Mutating a minibinder against a Roadblock/LAMTOR2 domain protein

The target was a Roadblock/LAMTOR2 domain-containing protein from Nitrososphaerota.

Target sequence: MSLRLDHVGLCNSIISINKNIQSIALINRQGRAVEKVSRPGFTNQFPDYMSEMFFMQCVLQVSMGGDFDEHFGPINYYVSKRDSLTMLTFPMDDHIILVTINKNASPISLARKIVNTINDCQKQSHDA

Starting binder sequence: SNIERRVENILILVKFRLKEAGDDEEEREKSKKEAKKILEEFLKHNGVSDEEIKKIVEEFMKKL

Folding the sequences together gives this model.
Amino acid sequence: MSLRLDHVGLCNSIISINKNIQSIALINRQGRAVEKVSRPGFTNQFPDYMSEMFFMQCVLQVSMGGDFDEHFGPINYYVSKRDSLTMLTFPMDDHIILVTINKNASPISLARKIVNTINDCQKQSHDA
Amino acid sequence: SNIERRVENILILVKFRLKEAGDDEEEREKSKKEAKKILEEFLKHNGVSDEEIKKIVEEFMKKL
Repeated sequence: MSLRLDHVGLCNSIISINKNIQSIALINRQGRAVEKVSRPGFTNQFPDYMSEMFFMQCVLQVSMGGDFDEHFGPINYYVSKRDSLTMLTFPMDDHIILVTINKNASPISLARKIVNTINDCQKQSHDA
Repeated sequence: SNIERRVENILILVKFRLKEAGDDEEEREKSKKEAKKILEEFLKHNGVSDEEIKKIVEEFMKKL
């Protein structure tokens, strides 16, 4: 495992922020989940191939959005709000973090806290 | 049709994954095997016959 950043520690820090966070997936550039953490009782209701297609779609979204970083600055996060769930996407250098939260949760306040947690973990990795 | 559009979407995603793999032949081979599985499961889920699945998968794999 080539780990510059503590992936397990990061995922555990994020899920500890708030009870409304249901699951976290750390996804590489090919759309493969390299770490997953879920709240007890959470069950993935999608077939594996659907999850894989969704992860690839998220990576493509981040890749295309990054083309404008020179003009607008780096992307902090995306919010995808559907009737049954809310998903937050957090770009990183070589990965993205996909967070599922309860549909009734406030996505903006949680996203800010998650960005801060990611930034803090990245600063610790750089300093170490 | 809806199935044809969705197969085209799968192709777009797989080609992007292959582009991200670049010259990593192990990752490219893995991605192609997974693409075949993804397409087969999608078509099966949508009620496509085994004979039609074989034809669609063969044509799809040629585009990779």

Every structure here was a computed model of target and binder, and every binding outcome a prediction from those models rather than a measurement.

1. With His45→Asp in the binder's second helix, predicted binding improved. Histidine had only grazed the target's Tyr49, whereas aspartate rested against it and formed a hydrogen bond. A carboxylate is a good acceptor for a tyrosine hydroxyl, which probably outweighed the lost contact between binder Ile38 and target Glu52. This mutant became the parent sequence, the design on which further swaps were made.

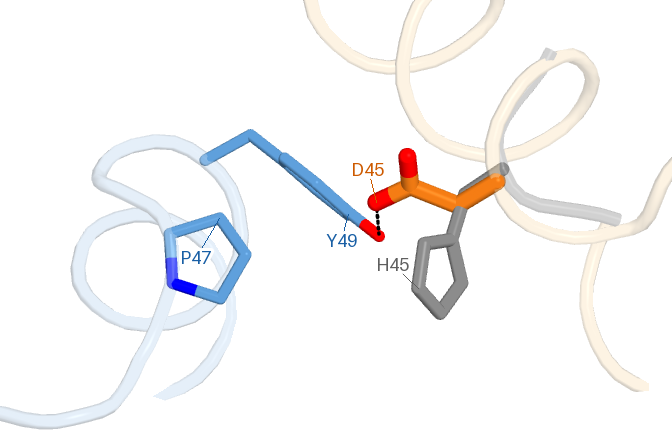
His45→Asp beside target Pro47 and Tyr49, with the old side chain in gray, the new one in orange and target residues in blue. These views use one predicted model apiece and draw its polar contacts as dashes; only those that persist from model to model count as bonds in the text.

2. In the presence of Arg17→Lys in the binder's first helix, modeled binding appeared greatly diminished. Arginine had hydrogen-bonded to the backbone of target Gln30 and lain against Gln30, Arg32 and Met56. The mutant could not be placed reliably on the target and was discarded. Since lysine kept the positive charge, arginine's longer reach and flat guanidinium group were probably what mattered.

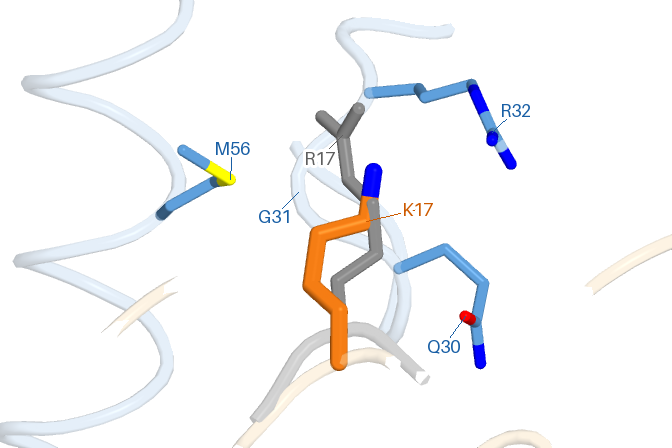
Arg17→Lys with target Gln30, Gly31, Arg32 and Met56.

3. Lys30→Arg and Lys37→Arg were evaluated together, and this binder was predicted to bind more strongly than the parent sequence. Both sat in the second helix. Binder Arg30 leaned on target Arg32 despite their like charges, just as lysine had. Binder Arg37 formed a salt bridge with target Glu52, where lysine had found no steady partner. That bridge was a plausible source of the gain, although this mutant could not separate the swaps. Both were carried forward.

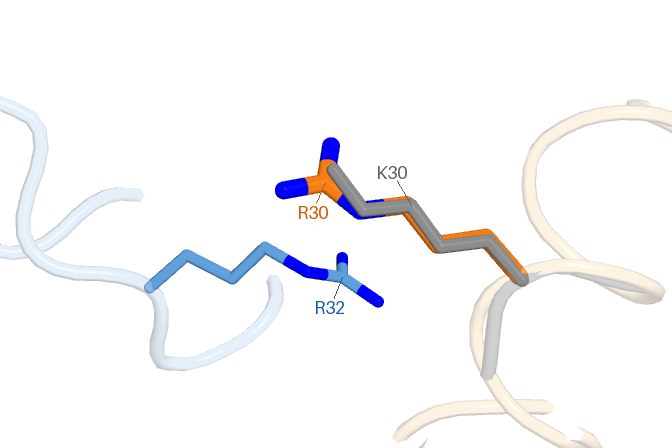
Lys30→Arg next to target Arg32.

4. With Arg37→Tyr, predicted binding weakened. The salt bridge to target Glu52 disappeared, and the tyrosine only brushed target Tyr49. Binder Arg17 picked up a bridge to Glu52, but apparently that did not compensate for putting a neutral ring where a positive charge had met an acid. Arg37 stayed.

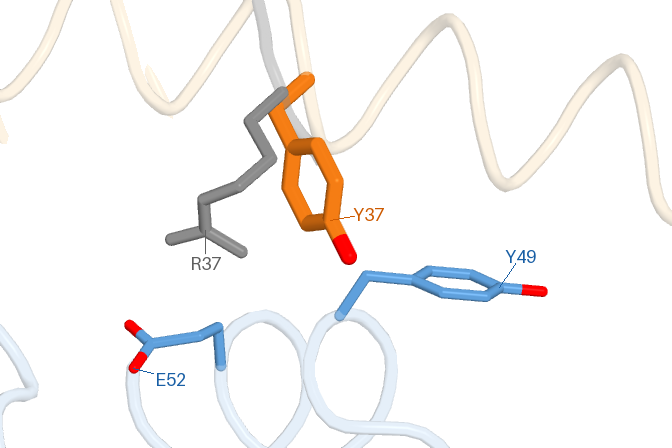
Arg37→Tyr near target Tyr49 and Glu52.

5. In the presence of Glu41→Lys in the second helix, computed binding appeared sharply reduced. Both side chains lay against target Tyr49, so the contacts did not explain the drop. Reversing the charge one helical turn from the binder's own Arg37 may have introduced repulsion within the helix. The parent sequence kept Glu41.

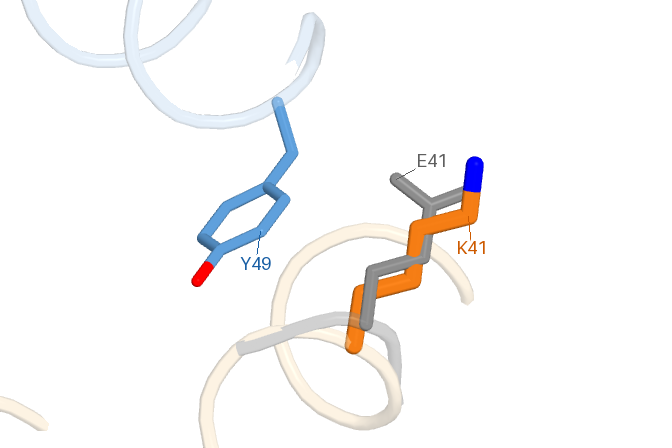
Glu41→Lys beside target Tyr49.

6. The mutant carrying Glu34→Asp in the second helix was predicted to bind more strongly than the parent sequence. Like glutamate, aspartate formed a salt bridge with target Arg32 while sitting near the negative charge of target Glu52. Elsewhere, binder Glu20 gained a backbone hydrogen bond with target Gln30. Shortening the acid by one methylene may have let the binder settle a little differently without sacrificing the bridge. Asp34 was adopted.

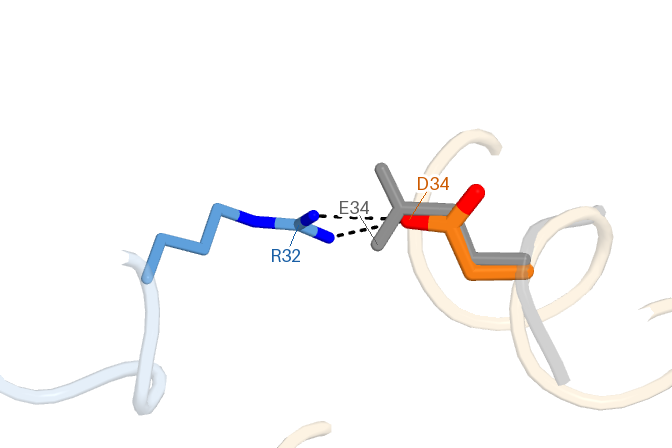
Glu34→Asp with target Arg32.

7. With Glu20→Met in the first helix and Arg30→Glu in the second, modeled binding weakened. Methionine kept the backbone hydrogen bond with target Gln30 but, being uncharged, lost the salt bridge to target Arg29. Binder Glu30 scarcely reached target Arg32, so an opposite charge that looked attractive on paper produced no bridge. Binder Arg17 also stopped packing against target Gln30. Either swap could have been responsible, and neither was kept.

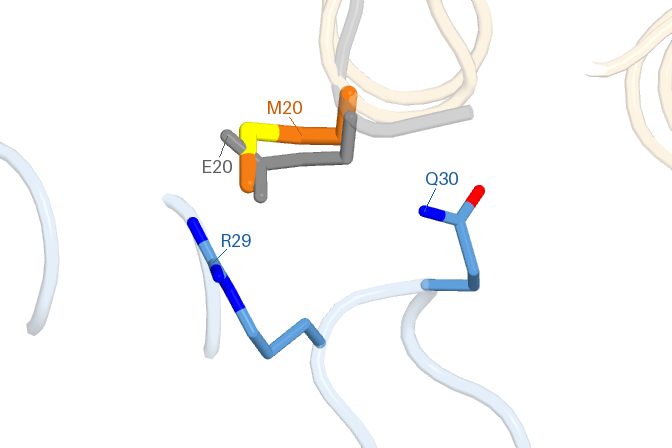
Glu20→Met near target Arg29 and Gln30.

8. In the presence of Leu13→Ala and Arg17→Ala, both in the first helix, predicted binding fell steeply. Leucine had spanned target Met53, Met56 and Gln57, while alanine reached only Met56. Ala17 retained just a faint touch on target Gln30, and binder Glu20 lost its hydrogen bond there. New contacts from binder Val14 to target Met56 and binder Phe42 to target Met53 apparently could not replace the two large side chains. The pair was dropped.

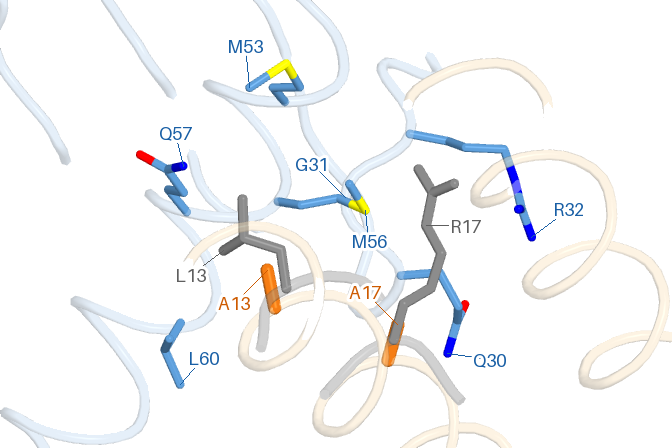
Leu13→Ala and Arg17→Ala among target residues including Gln30, Arg32, Met53, Met56 and Gln57.

9. Arg17→Asp was evaluated, and this binder was expected to bind far more weakly than the parent sequence. An acid might seem a natural partner for nearby target Arg32, but the model gave no dependable arrangement of the complex. Aspartate was probably too short to cover target Met56, and its carboxylate could not donate a hydrogen bond to the target's Gln30 backbone. Arg17 remained.

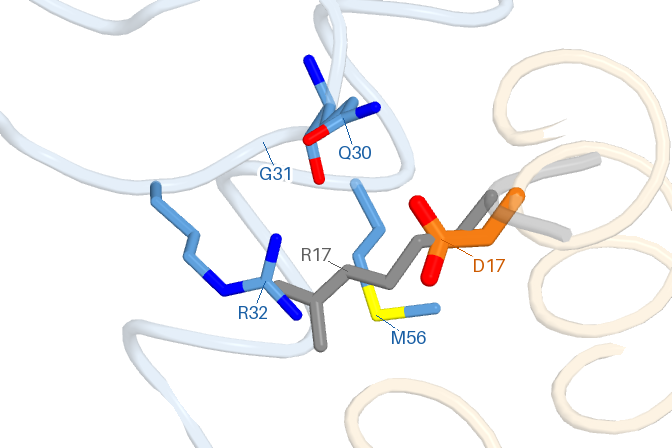
Arg17→Asp with target Gln30, Gly31, Arg32 and Met56.

10. With Arg17→Lys, now in a parent sequence containing Arg30, Asp34 and Arg37, predicted binding weakened greatly. This time the complex could be interpreted. Lysine still touched target Met56 and sat near the positive charge of target Arg32, but it no longer packed against Arg32 or Gln30, and the hydrogen bonds to Gln30 from binder positions 17 and 20 were gone. It seemed to pay arginine's electrostatic cost with few of the benefits, and was rejected.

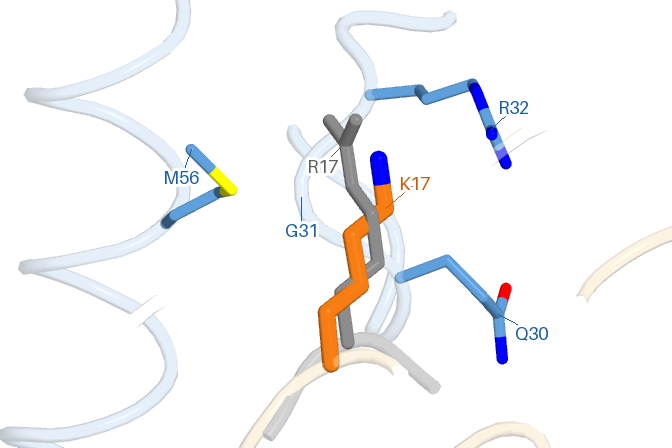
Arg17→Lys beside target Gln30, Gly31, Arg32 and Met56.

11. In the presence of Arg30→Tyr, modeled binding appeared much diminished. Arginine had lain against target Arg32, whereas tyrosine hardly met it. An aromatic ring can stack well on a guanidinium group, but only with suitable geometry, which a long, flexible side chain perhaps found more easily here. The parent sequence was unchanged.

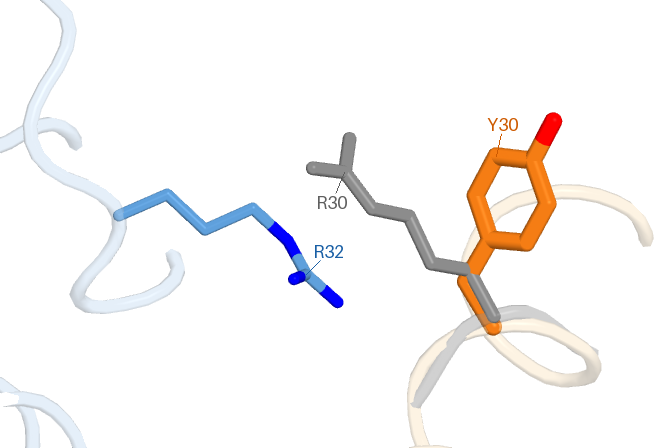
Arg30→Tyr near target Arg32.

12. The Glu25→Pro mutant was predicted to bind about as strongly as the parent sequence. Neither residue made a lasting contact with the target. Proline often disrupts helices, but this position lay near the start of the second helix, where its missing backbone amide hydrogen probably cost little. The swap was not carried forward.

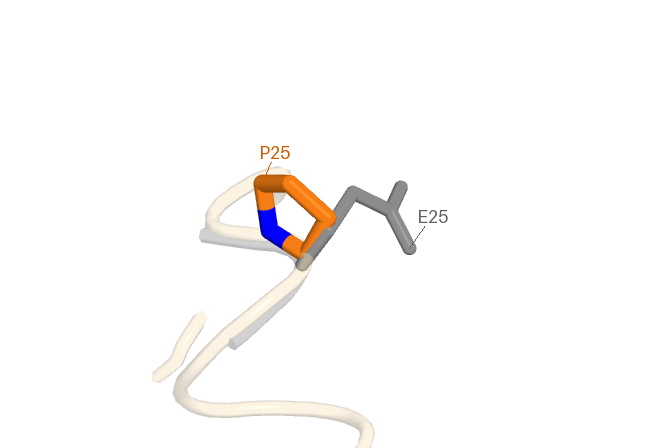
Glu25→Pro, with no target residue near enough to be drawn.

13. With Phe16→Ile in the first helix, computed binding weakened markedly. The phenyl ring had covered Val59, Leu60 and Ser63 on a helical stretch of the target, while isoleucine reached only Leu60. Hydrophobicity alone was evidently insufficient, and the shorter, β-branched shape may have fitted this surface poorly. Phe16 was retained.

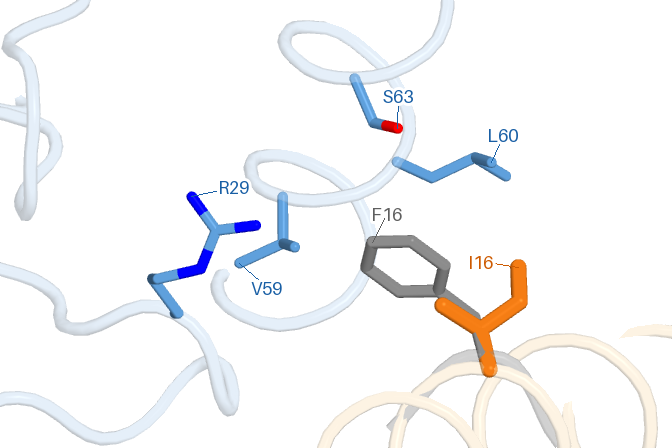
Phe16→Ile with target Arg29, Val59, Leu60 and Ser63.

14. In the presence of Arg17→Glu, predicted binding appeared severely diminished. No trustworthy binding geometry emerged to compare with arginine's contacts on target Gln30, Arg32 and Met56, and the swap was set aside. Lysine and both acids had now fared badly, suggesting that the site depended on arginine's shape and hydrogen bonding more than on charge of either sign.

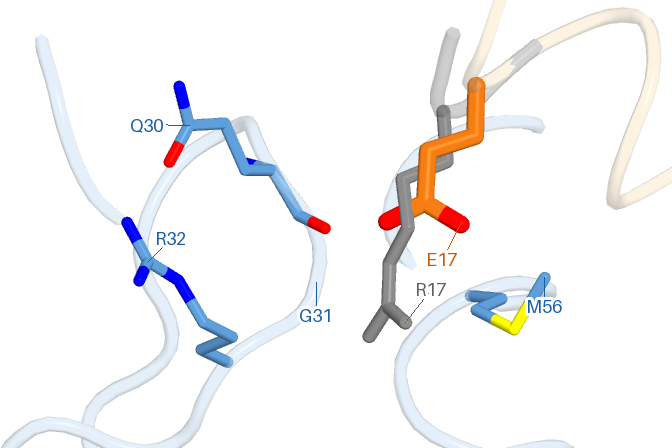
Arg17→Glu near target Gln30, Gly31, Arg32 and Met56.

15. The reversion Arg30→Lys was evaluated, and this binder was expected to bind about as well as the parent sequence. Lysine rested against target Arg32 much as arginine had, so either long, basic side chain seemed to serve. Because Arg37 was still present, the result pointed to Lys37→Arg as the likely useful swap in mutant 3. Arg30 stayed in place.

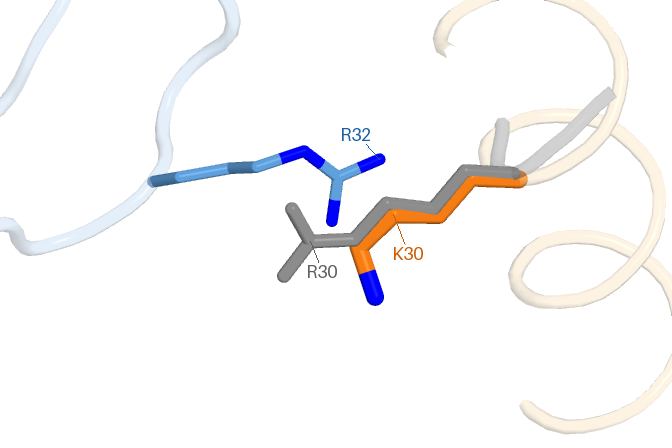
Arg30→Lys beside target Arg32.

16. With Ala21→Met in the first helix, modeled binding weakened sharply. Alanine had only skimmed target Gln30, and methionine made fuller contact. However, that glutamine lost both its backbone hydrogen bond with binder Glu20 and its packing with binder Glu27. The extra bulk probably crowded the target loop and displaced more useful interactions. Ala21 was kept.

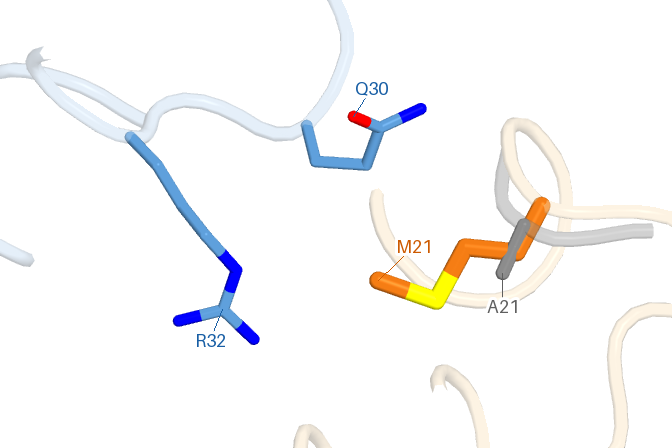
Ala21→Met with target Gln30 and Arg32.

17. In the presence of Phe16→His and Asp45→His, predicted binding appeared essentially unaffected. His16 touched target Leu60 but gave up Val59 and Ser63, while His45 lay against target Tyr49 without aspartate's hydrogen bond. Given mutants 1 and 13, these contacts did not explain the result. Histidine's flat ring may have preserved something at position 16 that isoleucine could not, but it was never tested alone. Neither swap was adopted.

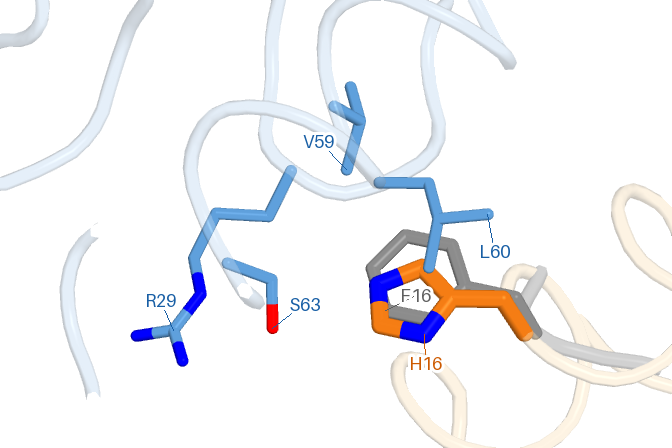
Phe16→His near target Arg29, Val59, Leu60 and Ser63.

18. The mutant combining Leu13→Ile and Ile38→Val was predicted to bind far more weakly than the parent sequence. Ile13 kept leucine's contacts with target Met53, Met56 and Gln57. Val38, in the second helix, held on to target Tyr49 and Met53 but lost Glu52. Binder Phe16 gained contact with target Met56, while binder Arg17 stopped packing against target Gln30 and Arg32. Small changes in shape may thus have unsettled a sensitive neighbor, though neither swap could be blamed individually. Both were discarded.

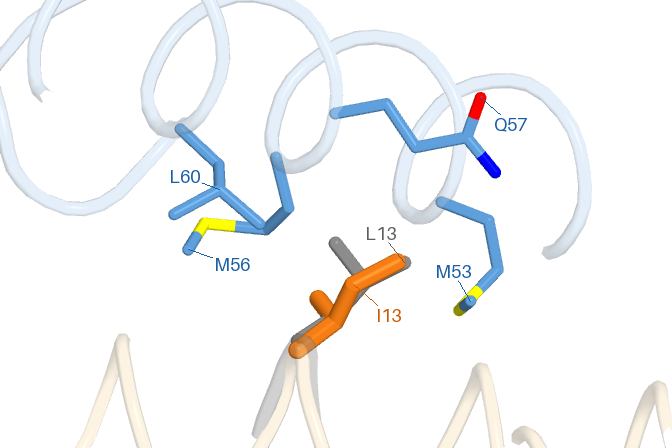
Leu13→Ile with target Met53, Met56, Gln57 and Leu60.

19. With Glu20→Trp and Glu27→Gln, predicted binding weakened greatly. Tryptophan kept the backbone hydrogen bond and spread over target Gln30, Val59 and Leu60, but lost the salt bridge to Arg29. Gln27, in the second helix, still touched target Gln30 but traded its salt bridge with Arg32 for a hydrogen bond. Binder Phe16 lost target Val59 and Ser63, and binder Arg17 its packing on Gln30. Lost charge pairs and crowding by the indole could both have contributed, and the parent sequence stood.

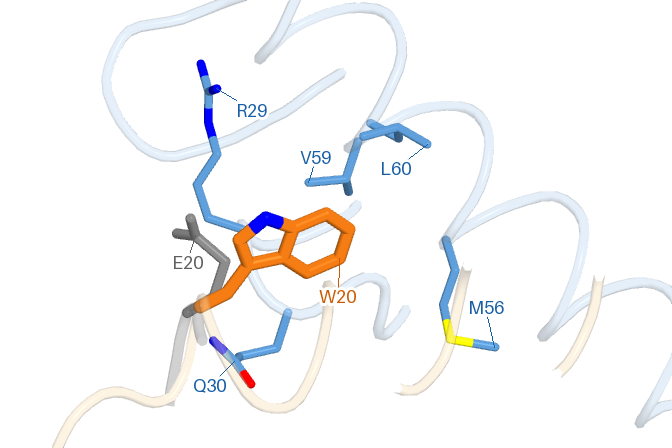
Glu20→Trp among target Arg29, Gln30, Met56, Val59 and Leu60.

The best design overall was mutant 6, carrying Lys30→Arg, Glu34→Asp, Lys37→Arg and His45→Asp. It was predicted to bind far better than the starting binder, and its interface was modeled with confidence.

Final binder sequence: SNIERRVENILILVKFRLKEAGDDEEERERSKKDAKRILEEFLKDNGVSDEEIKKIVEEFMKKL

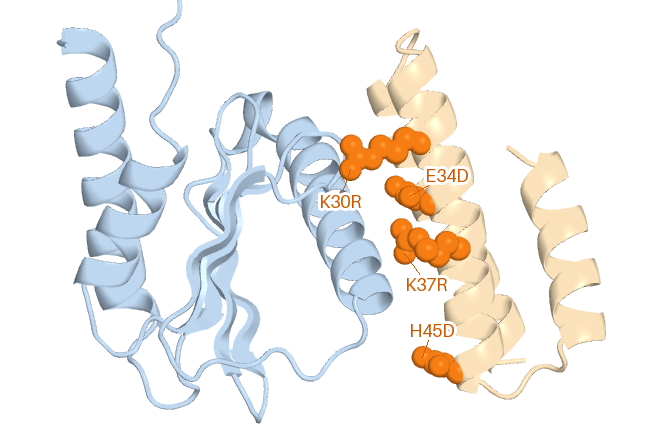
The whole final complex, with the target in pale blue, the binder in pale orange and the side chains that differ from the start as orange spheres.

On the binder's first helix, the predictions favored arginine at position 17 most clearly, reaching from target Met56 to the loop bearing Gln30 and Arg32. Around it, hydrophobic Ile10 and Leu13 covered the target's Met53 and Met56 patch, and Phe16 lay over target Val59, Leu60 and Ser63. A flat ring seemed preferable at position 16, although histidine was tolerated only as tested, alongside another swap.

The predictions also favored complementary polar partners: binder Glu20 for target Arg29, binder Glu27 and the short Asp34 for target Arg32, and binder Arg37 for target Glu52. Binder position 30 accepted arginine or lysine. Target Tyr49 was met by the binder's nonpolar Ile38 and Phe42, together with Glu41 and the hydrogen-bonding Asp45.

The models disfavored replacing binder Arg17, tyrosine at 30 or 37, lysine at 41, isoleucine at 16 and methionine's bulk at 21. Paired swaps that reshaped Leu13 or removed the charge of Glu20 also fared poorly. The predicted gains came from refining polar side chains on the second helix while leaving the hydrophobic residues and Arg17 in place.